The target was the threonyl-tRNA synthetase editing domain-containing protein.

Target sequence: MRALILHANKFVTKVVRNSNKPFGIEPETVNEPVQEMNECIVAFFTVEKSDSENELEKLYSEIAKASKETGTKNLMISPFVHLSNNIAEPKKAKEFYEKMMKKFKDSEYVVDSSPFGYHKSLLLDVKGHPTSFRYREFNSGSK

Starting minibinder sequence: QDFDFDDLSDDAIVIRFRKSEFDEDDYERRVEDIYAMLAALSGDSEVTLENAPGLLPSEEDDEPREFVVRTPNFVARVKVEGDVITVYLRFKR

This is the structural model for those sequences.
């Protein structure tokens, strides 16, 4: 599991319609093409082939820690395939994403997510303090 | 300060940092953080010196600068203009 955890003034995403069918939670009829969150933690994460519940729990803990340290309960959870060349199959990645979303939604967070399976444009205004950027690797083992 | 949605291009990732938000004497460390972010975004691909065009300007150099970082996984255009450092990313796959 690899994750990039950012503390942002603003996060904006725009769905690009030119290549893939939508797989979002929303019905077919209405998706907002632009999503926005202010004063938030943005978590980009890549599920890897060997990831288990252990790596998922470590990611939960790191996001919750970032939220506590920064004082924001606003979370943008975004699946992101570009942090690894050893990515899990889409079904596993989606399952882990749904578990992450459910855990935060069942708690005190204001959580939103970027739609799974779309091409998107992103704008991210990162805060300037030293902990506004965190990279984490949760190794299930390598070489 | 203007973060303008009209600047969003299709399939673009735009990451902005404001130098005025940096603590005093943190500029060089924050530049290193931007390179660390680019390295993380490369996945298992190395950021090579061939693809590292040049350092961001020093604190004494206010001239606008732009350079390109090329890796097997992405092309990043880094622009330093006034108070704003902007990273434009496009993933190849």
């Amino acid at each position: 599991m690899r994750a990039l955890i950012l503390h942002a003034n603003k996060f904006v995403t725009k769905v690009v319609r030119n290549s893939n069918k939508p797989f979002g939670i929303e019905p077919e009829t209405v998706n907002e093409p632009v999503q926005e969150m202010n004063e938030c933690i943005v978590a980009f994460f890549t599920v890897e082939k060997s990831d288990s519940e252990n790596e998922l729990e470590k990611l939960y803990s790191e996001i919750a820690k970032a939220s506590k340290e920064t004082g924001t309960k606003n979370l943008m959870i975004s699946p992101f395939v570009h942090l690894s060349n050893n990515i899990a199959e889409p079904k596993k990645a989606k399952e882990f994403y749904e578990k992450m979303m459910k855990k935060f939604k069942d708690s005190e967070y204001v959580v939103d997510s970027s739609p799974f399976g779309y091409h998107k444009s992103l704008l991210l205004d990162v805060k300037g303090h030293p902990t506004s950027f965190r990279y984490r690797e949760f190794n299930s083992g390598s070489k | 300060q203007d973060f303008d949605f009209d600047d969003l291009s299709d399939d673009a990732i735009v990451i902005r940092f404001r130098k005025s938000e940096f603590d005093e004497d943190d500029y060089e460390r924050r530049v290193e953080d931007i390179y660390a972010m680019l390295a993380a975004l490369s996945g298992d691909s190395e950021v090579t010196l061939e693809n590292a065009p040049g350092l961001l300007p020093s604190e004494e150099d206010d001239e606008p600068r732009e350079f390109v970082v090329r890796t097997p996984n992405f092309v990043a255009r880094v622009k330093v203009e006034g108070d704003v450092i902007t990273v434009y990313l496009r993933f190849k796959r």

All structures and binding outcomes below were computed, not measured.

## Mutant 1: I13M

With I13M, predicted affinity was higher than for the starting design. On the binder's first strand, isoleucine had rested against target F80 and L122. Methionine kept those partners and also reached target F44, suggesting that its longer, flexible side chain filled this hydrophobic patch better. Binder F5 and D6 also gained contacts with target K14, although binder R16 lost its packing against target L123. This mutant became the running best.

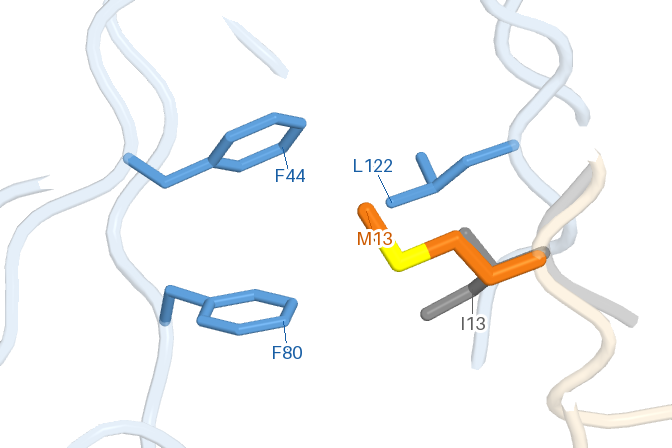
I13M with target F44, F80 and L122, showing the old side chain in gray, the new one in orange and the target's residues in blue. These views use one predicted model apiece and draw its polar contacts as dashes; the text counts only contacts that most of the models share.

## Mutant 2: D10K and E21Y

The loop mutations D10K and E21Y were predicted to diminish binding and were dropped. Binder D10 had touched target V16 and formed a salt bridge with R17, whereas lysine, which shares arginine's charge, found no lasting partner. Binder E21 had hydrogen-bonded to target N9 and the G128 backbone, which tyrosine only grazed. Either loss could have accounted for the result.

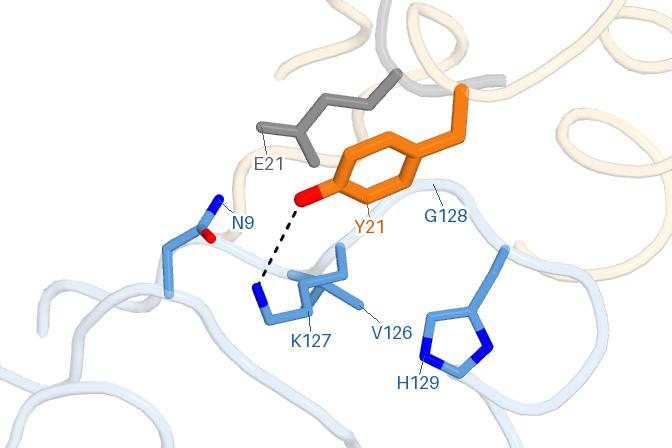
E21Y with target N9, K127, G128 and H129.

## Mutant 3: F5Y and L41E

F5Y with L41E made predicted binding far weaker than for the running best. In the binder's N-terminal loop, F5 had lain across target V12, T13, K14, S121 and L123, but tyrosine retained only V12. On the binder's first helix, L41 had met target F80, while glutamate merely brushed H82. A charge beside an aromatic patch was plausibly costly, though its effect could not be separated from that of F5Y.

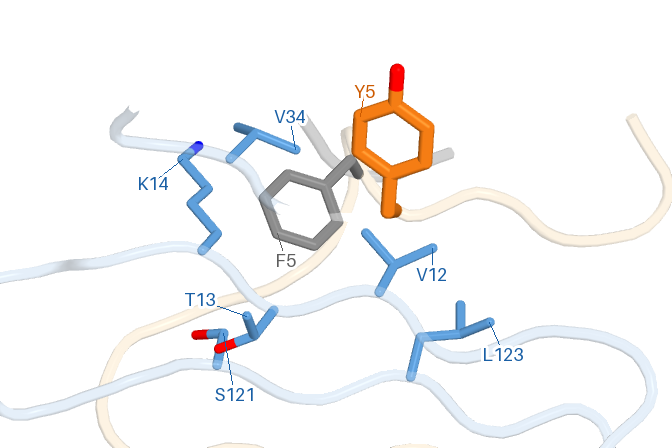
F5Y with target V12, T13, K14, S121 and L123.

## Mutant 4: D11S and F17M

D11S and F17M left predicted affinity about the same, so neither was kept. Serine gave up the salt bridge to target R17 and the hydrogen bond to H119 that binder D11 had made from its loop. On the first strand, methionine touched target V126 as phenylalanine had. New contacts elsewhere, including binder M37 with target L4, may have offset the losses.

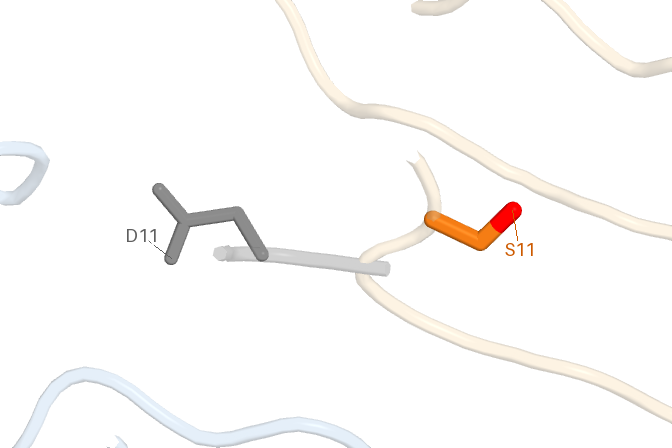
D11S, with the old binder laid onto the new pose and no target residue near enough to draw.

## Mutant 5: D23H

D23H made no appreciable difference to predicted binding and was not retained. Aspartate and histidine both leaned against target P130 from a binder loop, so this contact apparently did not need a negative charge.

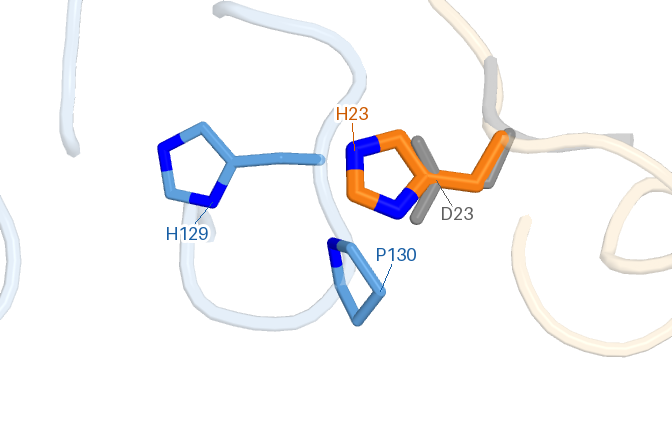
D23H with target H129 and P130.

## Mutant 6: L41R and F91M

After L41R and F91M, predicted affinity was far lower. Binder L41 had touched target F80, and F91, on the binder's fourth strand, had sat against target F80 and H82. The mutant could not be placed reliably on the target, so its contacts were unknown. Adding a charge and removing a ring may both have disrupted packing around target F80.

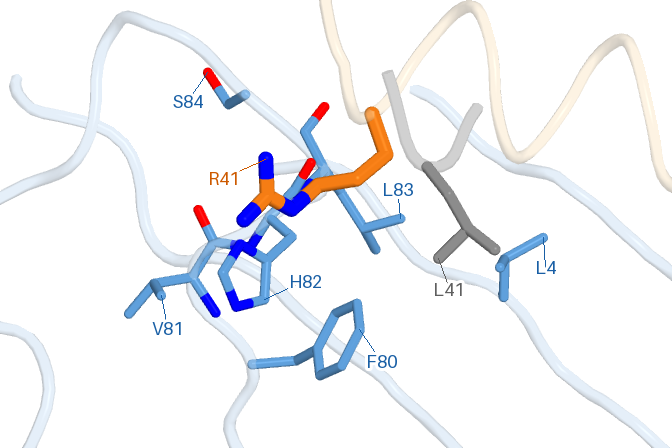
L41R, with the mutant laid onto the earlier design's pose, beside target L4, F80, H82 and L83.

## Mutant 7: F22Y and A40G

Together, F22Y and A40G were predicted to diminish binding sharply. At binder loop position 22, tyrosine preserved the contact with target G128. Binder A40 had nestled against target Y135, which glycine hardly reached. Glycine removes a methyl group and tends to destabilize helices, making it the likelier cause, but it was not tested alone.

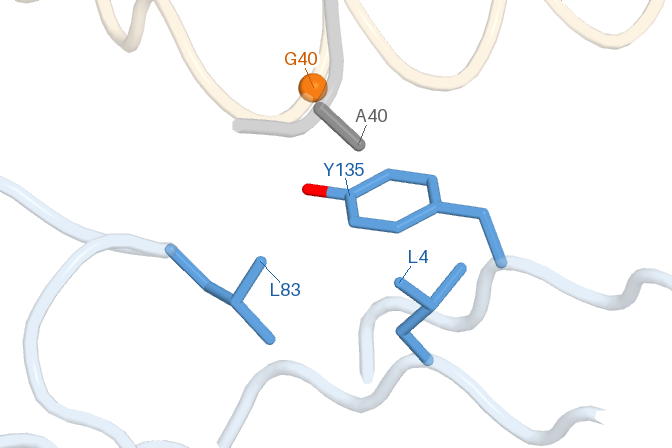
A40G with target L4, L83 and Y135.

## Mutant 8: R30P and F91Q

The mutant carrying R30P and F91Q had much weaker predicted binding. From the first helix, binder R30 had hydrogen-bonded to target S132 and the backbone of G128 and H129. Proline lost these bonds and may also have strained the helix. Glutamine at binder position 91 hydrogen-bonded to target H82 but no longer touched F80. The running best still carried only I13M.

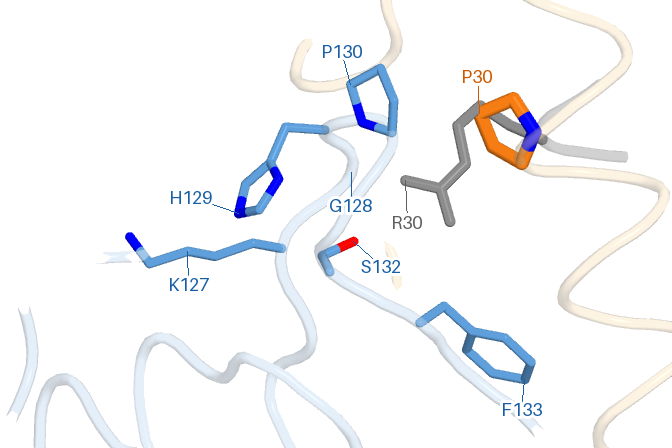
R30P with target G128, H129 and S132.

## Mutant 9: R30F and A36K

R30F combined with A36K was predicted to boost binding. At binder position 30, phenylalanine traded arginine's hydrogen bonds for packing against target V126, S132 and F133. Farther along the same helix, A36 had touched target F133, and the longer lysine lay against Y135 instead. Binder I15 also gained target F133, binder M13 gained target L124, and binder A12 added a backbone hydrogen bond to target K120.

Better coverage of this nonpolar surface may have outweighed the losses, which included the salt bridges from binder D6 and D11. Both mutations joined I13M in the new running best.

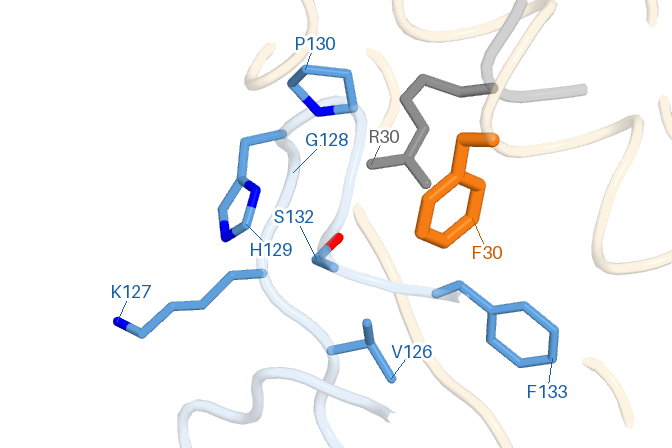
R30F with target V126, G128, S132 and F133.

## Mutant 10: F5L and D33Q

With F5L and D33Q, predicted affinity stayed level with the running best, and neither was adopted. Leucine at binder position 5 kept the nonpolar contacts with target V12 and L123 and added V34. On the first helix, glutamine replaced binder D33's salt bridge to target R136 with a hydrogen bond and still bonded to the Y135 backbone. Each replacement seemed to do much of the original's job.

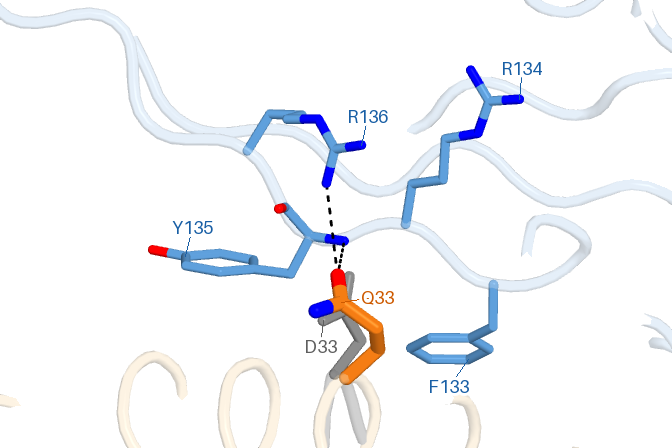
D33Q with target F133, R134, Y135 and R136.

## Mutant 11: F5L

F5L alone left predicted binding essentially unchanged and was set aside. Binder F5 had rested on target V12 and L123, while leucine this time only skimmed L123. That packing therefore appeared to contribute little in the running best.

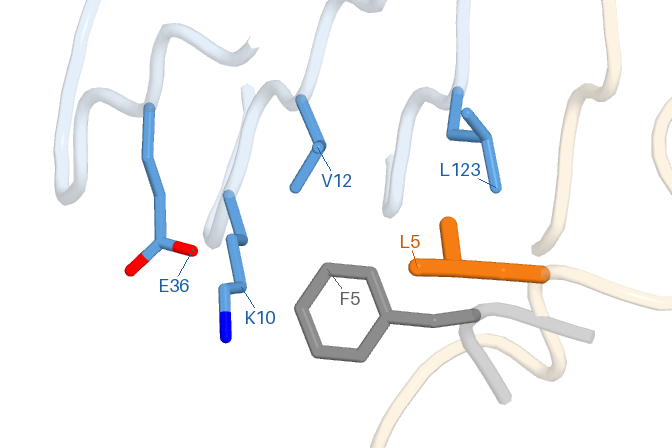
F5L with target K10, V12, E36 and L123.

## Mutant 12: A12S and R18Y

A12S and R18Y, both on the binder's first strand, gave lower predicted affinity. Serine maintained alanine's backbone hydrogen bonds with target K120 and L122. Tyrosine touched and hydrogen-bonded to target D125 but could not reproduce binder R18's salt bridge. Losing that charge pair was a reasonable explanation, although a cost from serine could not be excluded.

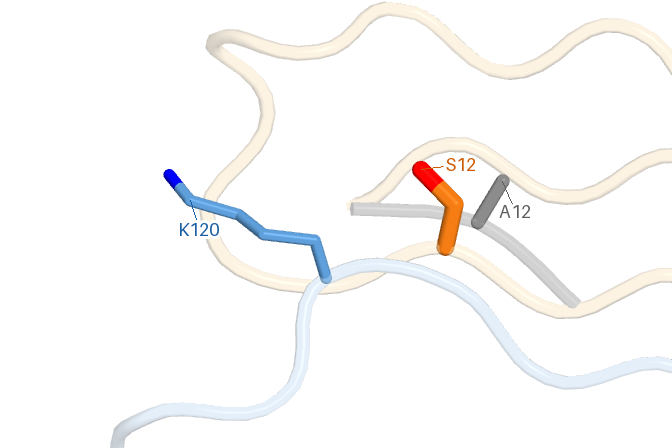
A12S with target K120.

## Mutant 13: D33Q

On its own, D33Q was predicted neither to boost nor to diminish binding, so aspartate stayed. Glutamine again lost the salt bridge to target R136 and the packing against R134, but it touched F133 and hydrogen-bonded to R136 and the Y135 backbone. A neutral polar side chain seemed sufficient here.

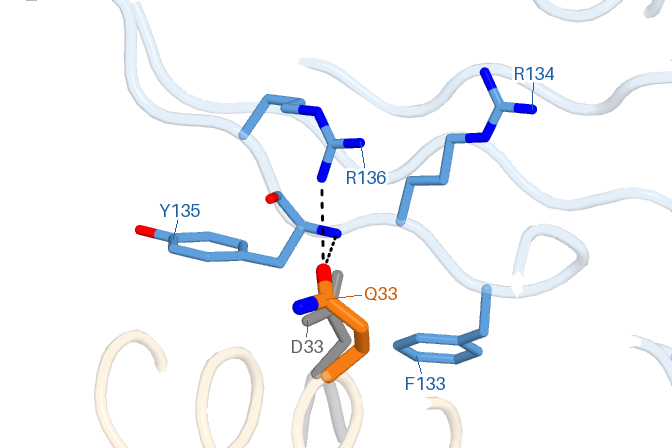
D33Q beside target F133, R134, Y135 and R136.

## Mutant 14: F91D

Predicted binding was far weaker with F91D. The binder's phenylalanine had lain against target F80 and H82, whereas aspartate made only glancing contact with H82. Binder M13 also lost target L124, and binder I15 lost target F133. This single mutation isolated position 91, suggesting that a short, charged side chain could not replace a large hydrophobic one against the target's rings.

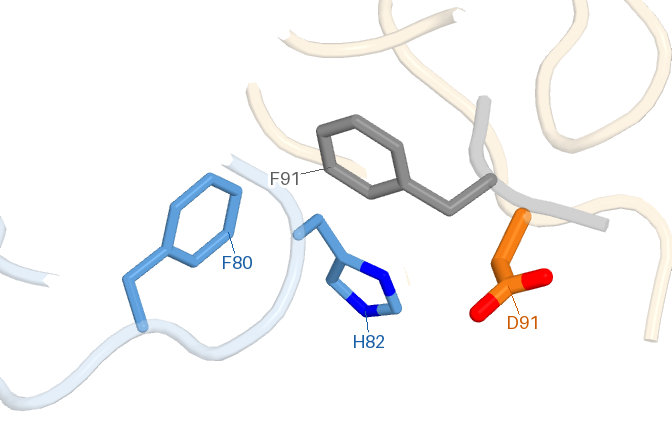
F91D with target F80 and H82.

## Mutant 15: L41M

L41M had about the same predicted affinity as the running best and was not carried forward. Methionine held leucine's contacts with target H82 and L83 but not F80, and binder D44 lost its salt bridge to target R2. Beside the mutants containing L41E and L41R, this suggested that hydrophobic character mattered more than exact shape, although those mutants each had a second mutation.

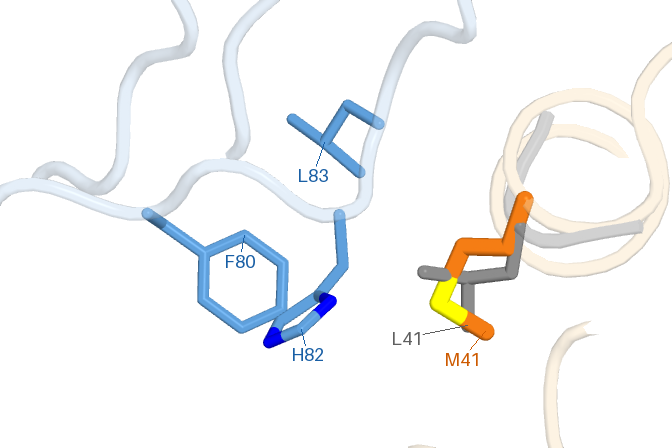
L41M with target F80, H82 and L83.

## Mutant 16: A12K and E21K

Introducing A12K and E21K led to weaker predicted binding. The binder shifted, and the backbone at its position 12 paired with target L122 and L124 instead of K120 and L122, as though the strand had slid along its partner. Binder D10 lost its salt bridge to target R17. At binder position 21, lysine gave up glutamate's hydrogen bond to the target G128 backbone and scarcely reached P130. The contacts did not reveal which lysine caused the shift.

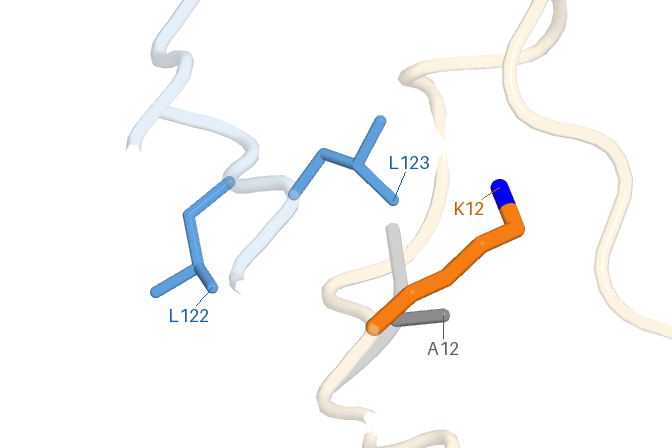
A12K, with the old binder laid onto the new pose, beside target L122 and L123.

## Mutant 17: F30L

F30L lowered predicted affinity. Binder F30 had spanned target V126, S132 and F133, but leucine reached only F133. Hydrophobicity alone therefore seemed insufficient, with the broad aromatic ring probably covering this surface better.

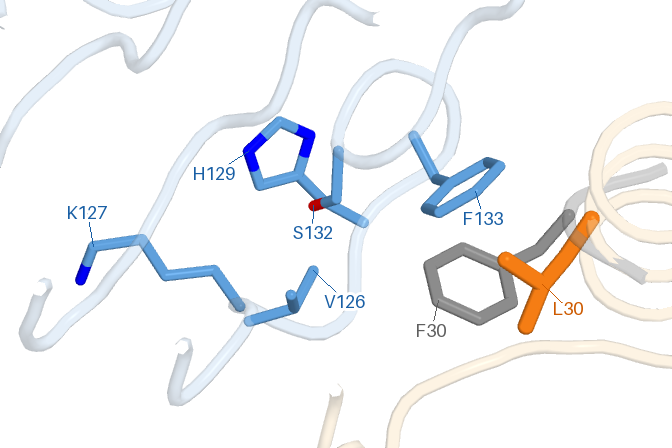
F30L with target V126, S132 and F133.

## Final design

The best design overall was mutant 9, carrying I13M, R30F and A36K. Its predicted binding was far stronger than the starting design's, and its interface was modelled with confidence.

Final sequence: QDFDFDDLSDDAMVIRFRKSEFDEDDYERFVEDIYKMLAALSGDSEVTLENAPGLLPSEEDDEPREFVVRTPNFVARVKVEGDVITVYLRFKR

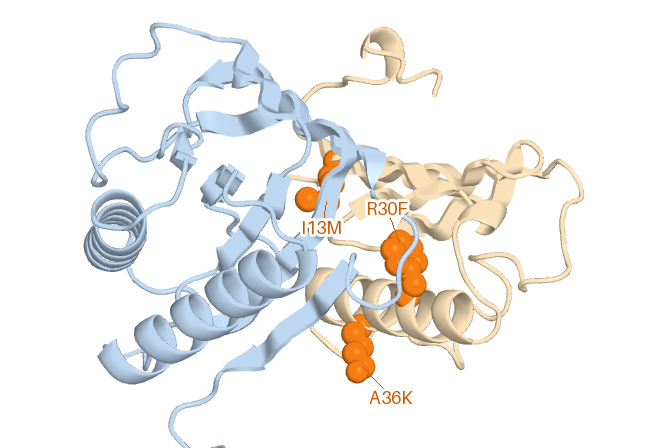
The whole final complex, with the target in pale blue, the binder in pale orange and side chains that differ from the start as orange spheres.

## What this target wanted from a binder

The predictions favored a binder strand whose backbone at positions 12, 14 and 16 paired with target K120, L122, L124 and V126, supported by hydrophobic packing. Around target F80, they favored methionine at binder position 13, leucine or methionine at 41, and phenylalanine at 91. Over target V126 and F133, phenylalanine at binder position 30 was preferred to leucine. Binder K36 and A40 covered target Y135, though neither one's contribution was isolated.

Among polar contacts, the predictions favored keeping binder D10 opposite target R17, binder R18 opposite target D125, and binder E21 by the target G128 backbone, all on evidence from paired mutations. Binder position 33 accepted aspartate or glutamine, and loop positions 5 and 23 tolerated leucine and histidine, respectively.

The clearest thing to avoid was aspartate at binder position 91. Charges at 41, proline at 30 and glycine at 40 each appeared in double mutants with far weaker predicted binding, and lysines at 12 and 21 together came with a shifted pose and lower predicted affinity.